How does a protein grip a helical surface where greasy side chains lie right beside polar and charged ones? It has to cover leucine, valine and tyrosine while finding partners for the asparagine, lysine and aspartate that it takes away from water. That is the problem posed by this site on profilin, an actin-binding protein, here from the fish group Clupeocephala.

The target sequence is MADWADYIKVTLKDKLIKDVAVVGFYNNKAVWASKPGGLMAAISPLEVDALVGRDRGILLKMGATVGGQKVLVIRDCMVGSESEPHFVDLRTKGTDGMAITVVQTQKALVVLMGKRGVHAALINNKACAMAHYLKDHGV

We start from this nanobody: EVQLVESGGGQVETGGSLRLSCQASGSLQRLSLVAWFRQRPGKEREFVATIRRRGGQTTYGSSVKGRFTISRDNAKSTVYLQMNSLKPEDTAVYYCYALRAIFSSWGQGTQVTVSS

Computed backbone of the complex, before any changes:
Amino acid sequence: MADWADYIKVTLKDKLIKDVAVVGFYNNKAVWASKPGGLMAAISPLEVDALVGRDRGILLKMGATVGGQKVLVIRDCMVGSESEPHFVDLRTKGTDGMAITVVQTQKALVVLMGKRGVHAALINNKACAMAHYLKDHGV
Amino acid sequence: EVQLVESGGGQVETGGSLRLSCQASGSLQRLSLVAWFRQRPGKEREFVATIRRRGGQTTYGSSVKGRFTISRDNAKSTVYLQMNSLKPEDTAVYYCYALRAIFSSWGQGTQVTVSS
């Protein structure tokens, strides 16, 4: 009985956060919850496949996107890593250079984007804490 | 809800040192991360330093790396920011920030003024 709207609302109360989405990655790769009108609400099934797929090279290619935003991979611990959490750290291309972390839970991906100037370490830590919270609640 | 209280701000000459404290209302072990931010006159808040609960990993903003050190004392539920080799551009209100799961908290801030 997760109230996704409250989860998103509480997350967005943090002024460091620009955007958030929770996305299924199994059979239904739909967005389960997101910031209304946010960039990460536009994450596609193909982008999900790139994020969790065995072929890590797809995500490293020039022109890779998440939520339609062109990104560079900074650190990839999503697939083949022996320790949890399983995540990938990304940065949007361009002068804004906003940090994105995607963390895998049992059933979903937590996608978190920081505002301009927010250090990637904070975004990673918060995304991982958010994923841990979902795992504690059966997600 | 975690409450954070900063202290240790004040006036200091260029080249001097200050130690800021951020006392949390509960155990630091419940917080996944504690960080310091600052807001310089006329500017947005900017990242200064962070310390994670797991592993005690620290990270610093480029303008303070090598001069500032973040540390924690779990027994006192306090996170410190040791600021050395202070410069006038370090003049700011310094804020403590903490994460507990999906919840975040800010302190009220403490003023640091570095004179020439």

Numbering runs sequentially along each chain, without an antibody scheme. All the structures and effects on binding come from computational prediction, not from experiment.

At the outset, the binder's CDR1 and CDR2 loops meet the target around Asn125. CDR3 reaches across Lys126 toward Tyr7, Val10 and Asp14, and framework aromatics cover Leu16, His119 and Leu122. Each mutant is compared with the parent sequence, meaning the best design so far. Substitutions are always in the binder.

We begin in CDR2 with Arg52Glu and Gln57Ile. Arg52 hydrogen-bonds to the target's Asn124 and lies against Asn125, while Gln57 has no lasting contact. Computed binding goes up sharply. Glu52 now hydrogen-bonds to Asn125, and Ile57 stays off the target. A carboxylate is a good acceptor for an asparagine amide, so Glu52 is the likelier cause, though the pair is not separated. Both enter the parent sequence.

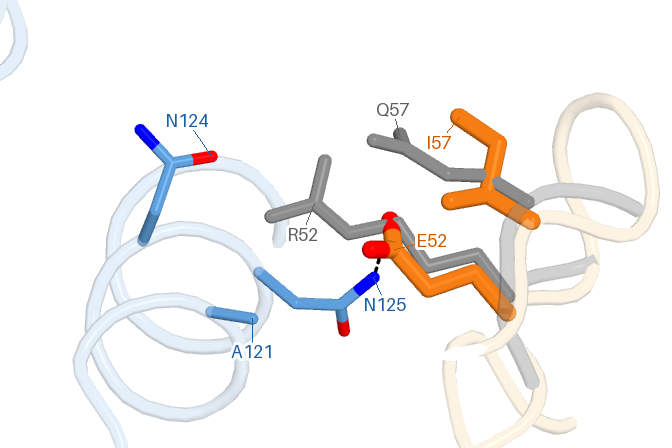
Arg52Glu and Gln57Ile near the target's Ala121, Asn124 and Asn125, with old side chains gray, new ones orange and target residues blue. Each close-up shows one of several predicted models, with close polar atoms joined by dashes; the discussion ignores those that don't recur across predictions.

Next, Glu52Leu replaces that hydrogen-bonding partner of Asn125 with a hydrocarbon. The mutant ranks far lower. Leucine rests against Asn125 but cannot bond to it, and the binder's Ser32 loses its backbone bond to the same residue. Covering this amide is apparently no replacement for pairing with it, so Glu52 stays.

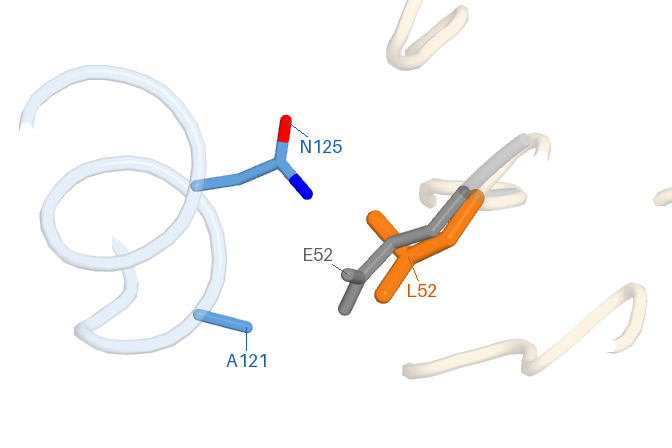
Glu52Leu beside the target's Ala121 and Asn125.

In CDR3, Leu99Ala trims a side chain that leans on the target's Lys126. By the model, this mutant is more likely to bind. Alanine only grazes the lysine, but the backbone of the binder's Ala101 now bonds to it, and the binder's Arg54 gains a bond to Asn124, although Ser104 loses one to Asp14. Removing the branched side chain may let the loop settle better. Ala99 is carried forward.

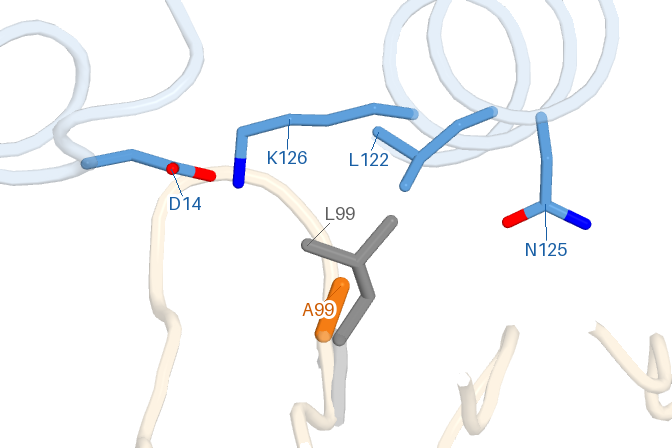
Leu99Ala with the target's Asp14, Leu122, Asn125 and Lys126.

Its neighbor Arg100 has no steady contact with the target, and we now try Arg100Ser. The substitution is predicted to be strongly deleterious. Ser100 makes a backbone bond to Lys126, and Ala101 reaches the target's Tyr7. However, the binder loses the bonds from Glu52 to Asn125 and from Arg54 to Asn124, along with Tyr97's packing on Leu122. The loop seems to gain its new contacts at the expense of others, and the parent sequence stands.

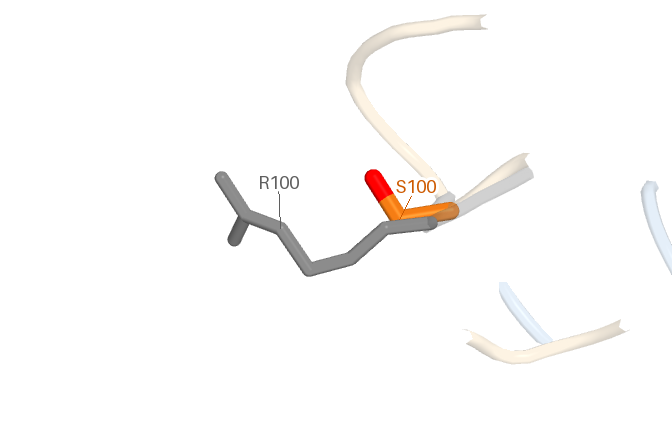
Arg100Ser, with no target residue near enough to be drawn.

Gln29Leu and Ala99Gln come together, one at a CDR1 position away from the target, the other where alanine brushes Lys126. The mutant ranks about level with the parent sequence. Leu29 touches nothing on the target, while Gln99 lies along Lys126 and bonds to the backbone of Leu122. The binder's Thr59 slips off Ala121, perhaps offsetting that gain. Neither substitution is kept.

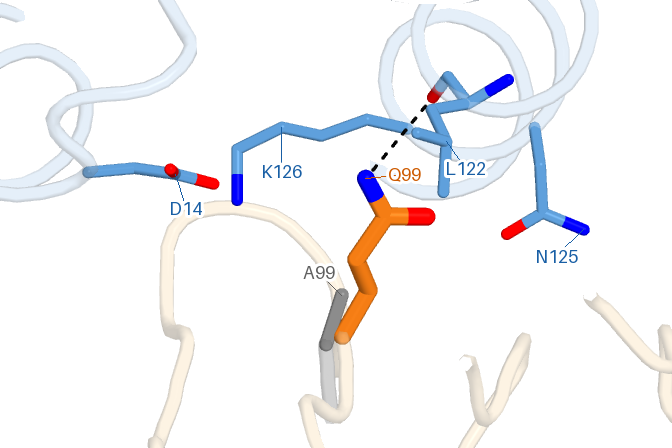
Ala99Gln among the target's Asp14, Leu122, Asn125 and Lys126.

Now consider Arg54Tyr, Tyr97Lys and Ala101Glu. Arg54 bonds to Asn124. Tyr97, in CDR3, bonds to Asp14 and packs against Asp14, Leu16 and Leu122, while Ala101 touches Ala129 and bonds to Lys126 through its backbone. Computed binding goes down steeply, and the model cannot place the binder reliably. Lysine would be a poor stand-in for a ring that covers leucines, but any of these substitutions could be responsible, and all are dropped.

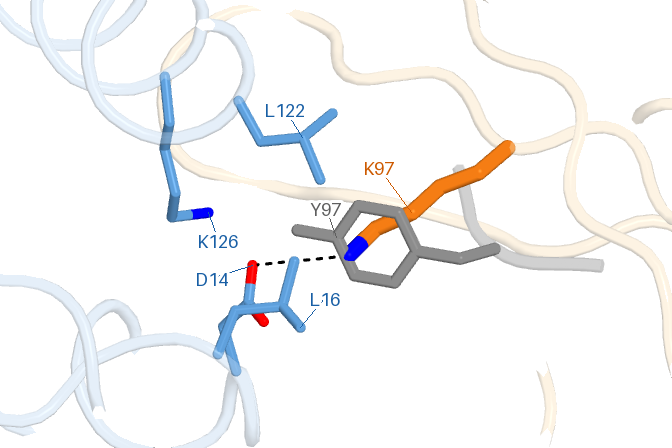
Tyr97Lys with the target's Asp14, Leu16, Leu122 and Lys126.

Another mutant combines Glu52Leu, Ala99Asp and Ser104Thr, at positions that meet Asn125, Lys126 and Asp14, respectively. It is far inferior by the score, again without a trustworthy pose. Glu52Leu is already unfavorable alone and could account for this, so we learn little about the other two, and none is retained.

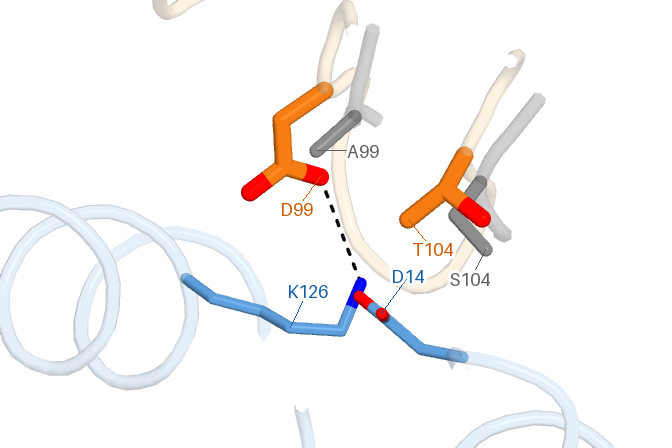
Ser104Thr and Ala99Asp near the target's Asp14 and Lys126.

Phe103Tyr adds a hydroxyl to a CDR3 ring that packs against the target's Val10, at a position whose backbone bonds to Lys126. The substitution is predicted to be neutral. Tyrosine preserves both interactions, and its hydroxyl finds no partner on the target. Either ring seems to serve, and the parent sequence keeps phenylalanine.

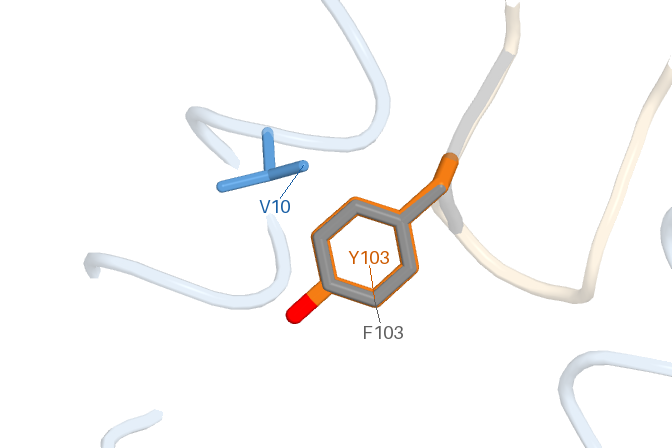
Phe103Tyr next to the target's Val10.

We return to Ala99Gln, this time with Arg30Ser in CDR1. Ala99 just reaches Lys126, and Arg30 makes no regular contact. This mutant is less likely to bind, by the model. Ser30 stays clear of the target, and Gln99 bonds to the backbones of Leu122 and Lys126. Meanwhile, Glu52 stops packing on Asn125, Arg54 releases Asn124 and Thr59 leaves Ala121. The loosening of CDR2 may outweigh what CDR3 gains, and the pair is set aside.

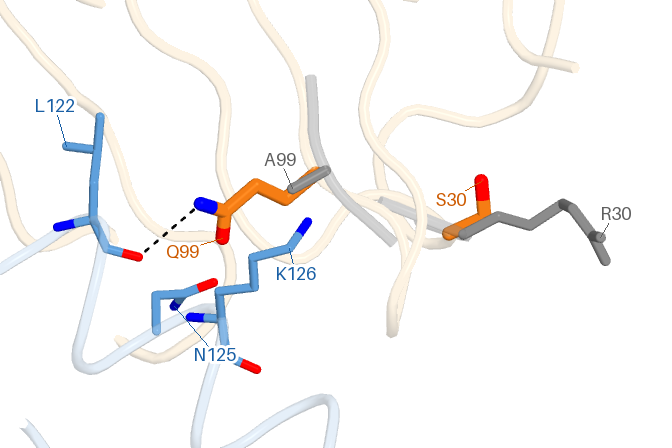
Ala99Gln, made together with Arg30Ser, near the target's Leu122, Asn125 and Lys126.

Ser32Arg, Arg54Tyr and Ile102Leu alter all three loops. Ser32 holds Asn125 through both side chain and backbone, Arg54 bonds to Asn124, and Ile102 sits against Tyr7, Val10 and Met130. The mutant ranks much lower. Arg32 merely skims the target, Tyr54 has no stable contact, and Leu102 trades Val10 for Tyr133. Glu52 also loses hold of Asn125. A long arginine may disrupt the bonding that a small serine allows, though it is not tested alone. We keep the parent sequence.

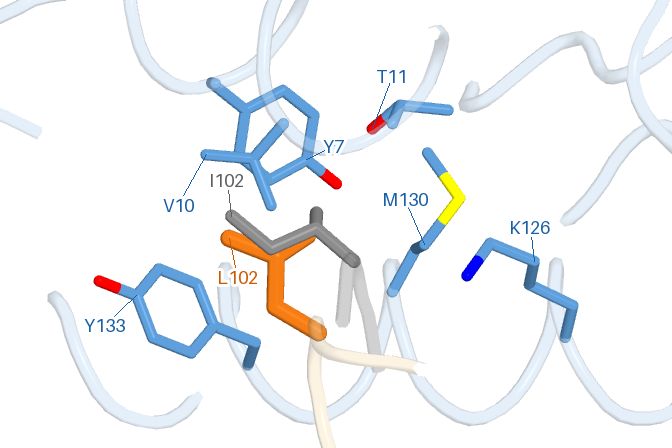
Ile102Leu among the target's Tyr7, Val10, Lys126, Met130 and Tyr133.

What about Arg30Ser by itself, at that CDR1 position off the interface? Computed binding is essentially unchanged, and the substitution is not adopted. Serine makes no contact either. The bond from Arg54 to Asn124 disappears, which suggests that it is dispensable. The earlier decline with Ala99Gln therefore seems to involve the glutamine or the combination.

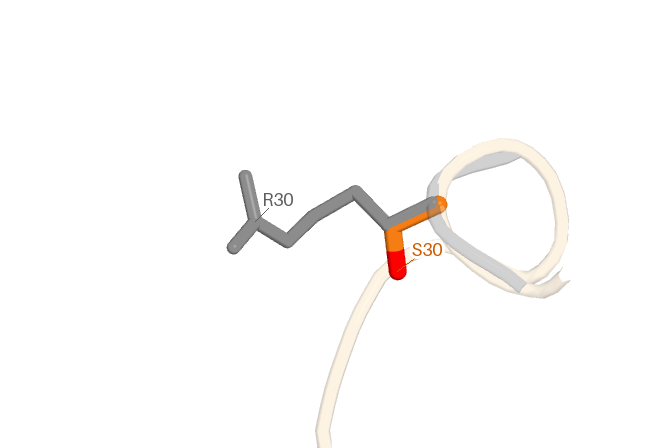
Arg30Ser, with no target residue within drawing range.

Next come Thr59Ile and Phe103Glu. Thr59, in CDR2, rests on the target's His119 and Ala121, while Phe103 covers Val10 and makes its backbone bond to Lys126. Together they are predicted to be highly deleterious, and no dependable pose emerges. Putting a charge against valine is a plausible cause, but the bulkier Ile59 could contribute too. Both are discarded.

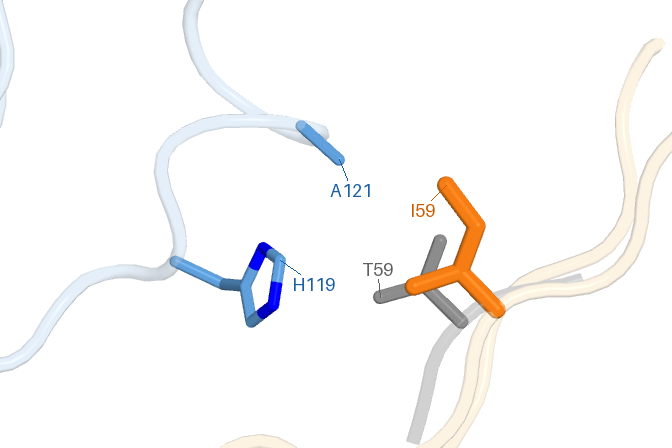
Thr59Ile beside the target's His119 and Ala121.

Ser104Pro changes a small CDR3 residue that lies against the target's Asp14. By the score, this mutant is greatly inferior, and its placement on the target is uncertain. Proline removes both the hydroxyl and the backbone NH, and it restricts the chain's shape. Any of these effects might unsettle the loop, so serine stays.

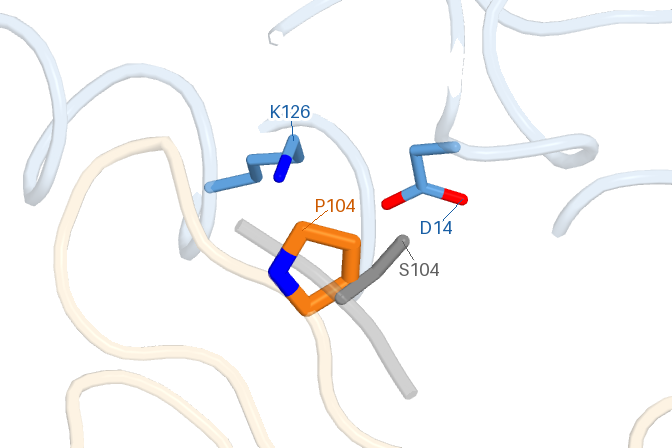
Ser104Pro near the target's Asp14 and Lys126.

Gln29Leu now appears alone, replacing a CDR1 residue with no persistent contact. The mutant is about as likely to bind as the parent sequence, by the model, and is not taken forward. Leucine also stays off the target. This suggests that Ala99Gln was itself roughly neutral when the two were paired.

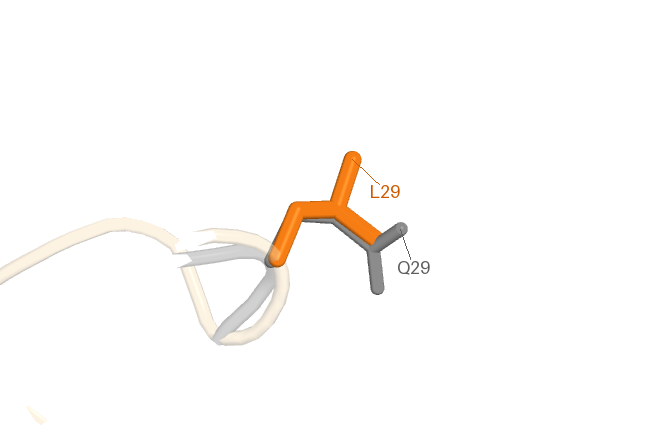
Gln29Leu, with no target residue close enough to show.

Then we have Leu33Phe and Arg54Ala. Leu33, in CDR1, packs against Leu122 and Asn125, and Arg54 bonds to Asn124. Computed binding goes down a long way. Phe33 extends its reach to Lys126 and Ala54 makes no contact, but both Ser32 and Glu52 lose their bonds to Asn125. Since the Arg54 bond can vanish at little predicted cost, crowding by the larger ring is a reasonable suspect, though unproven. Neither substitution is kept.

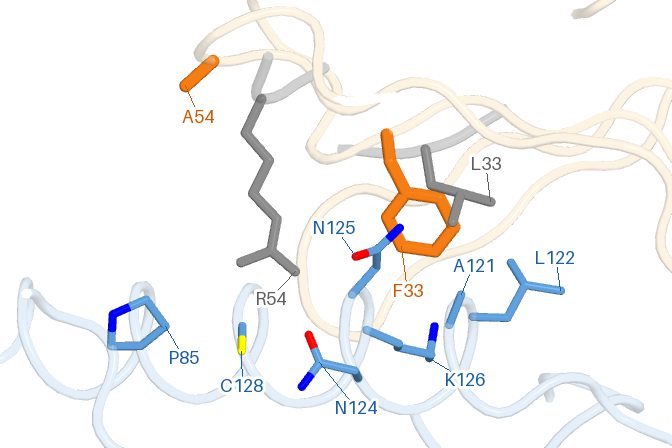
Leu33Phe and Arg54Ala with target residues including Leu122, Asn124, Asn125 and Lys126.

Ala99Gln, Arg100Ser and Phe103Tyr now come together in CDR3. In the parent sequence, Ala99 grazes Lys126, Arg100 has no steady partner, and Phe103 meets Val10 and Lys126. This mutant is superior by the score and becomes the parent sequence. Gln99 bonds to Asn125 and the backbone of Leu122 while packing along Lys126. Ser100 makes a backbone bond to Lys126, as Ala101 and Tyr103 give theirs up. Tyr103 still covers Val10, Ala101 bonds to Tyr7, and both Ala101 and Ile102 pack on Tyr133.

None of these substitutions is predicted to help in the earlier mutants, and Arg100Ser alone ranks far lower. Here, though, Glu52 keeps its bond to Asn125. Perhaps Gln99 steadies that region while the loop shifts, but the credit belongs to the combination.

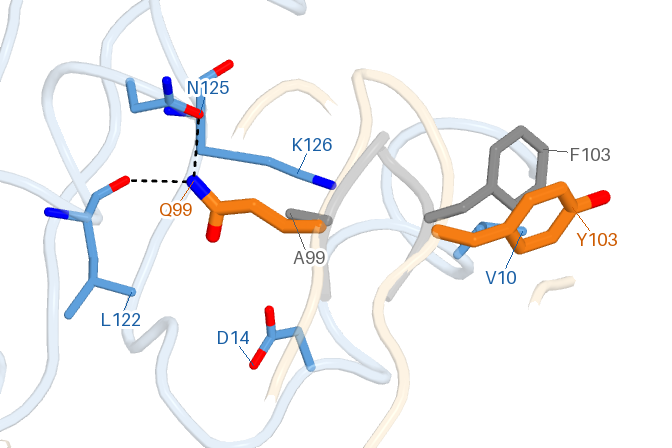
Ala99Gln and Phe103Tyr with the target's Val10, Asp14, Leu122, Asn125 and Lys126.

That mutant is the best design overall and ranks far above the start, with a confidently predicted interface. Relative to the starting nanobody, it carries Arg52Glu, Gln57Ile, Leu99Gln, Arg100Ser and Phe103Tyr.

Its sequence is EVQLVESGGGQVETGGSLRLSCQASGSLQRLSLVAWFRQRPGKEREFVATIERRGGITTYGSSVKGRFTISRDNAKSTVYLQMNSLKPEDTAVYYCYAQSAIYSSWGQGTQVTVSS

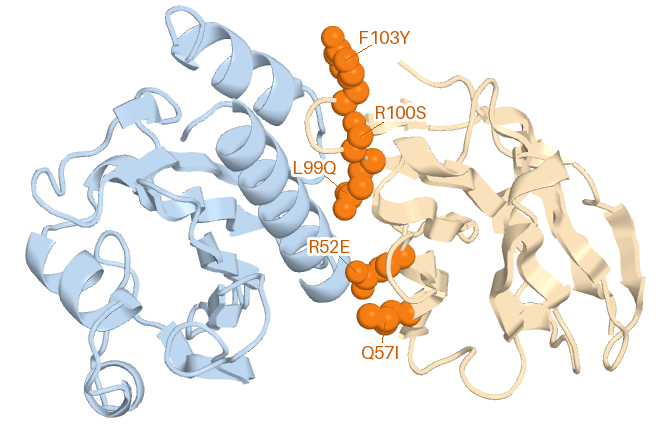
The final complex, with the target pale blue, the binder pale orange and side chains that differ from the start as orange spheres.

So what does this profilin want from a binder? Above all, the predictions favor polar partners for its Asn125: serine at binder position 32 and glutamate at 52, joined in the best design by glutamine at 99. Around them, the favored designs keep Leu33 against the target's Leu122, Tyr97 spanning Asp14, Leu16 and Leu122, and framework aromatics over Leu16, His119 and Leu122. CDR3 offers backbone bonds to Lys126 and Tyr7, nonpolar side chains at 101 and 102 for Tyr133, an aromatic ring at 103 for Val10, and serine at 104 for Asp14. Binder positions 29 and 30 tolerate the substitutions tried singly.

The predictions argue against leucine at 52, proline at 104, and serine at 100 without its accompanying substitutions. Less certainly, because they appear only in combinations, they disfavor extra bulk at 32 or 33 and charges in place of the rings at 97 and 103. Throughout, a new contact is a poor bargain in the model when it costs the hydrogen bonds to Asn125.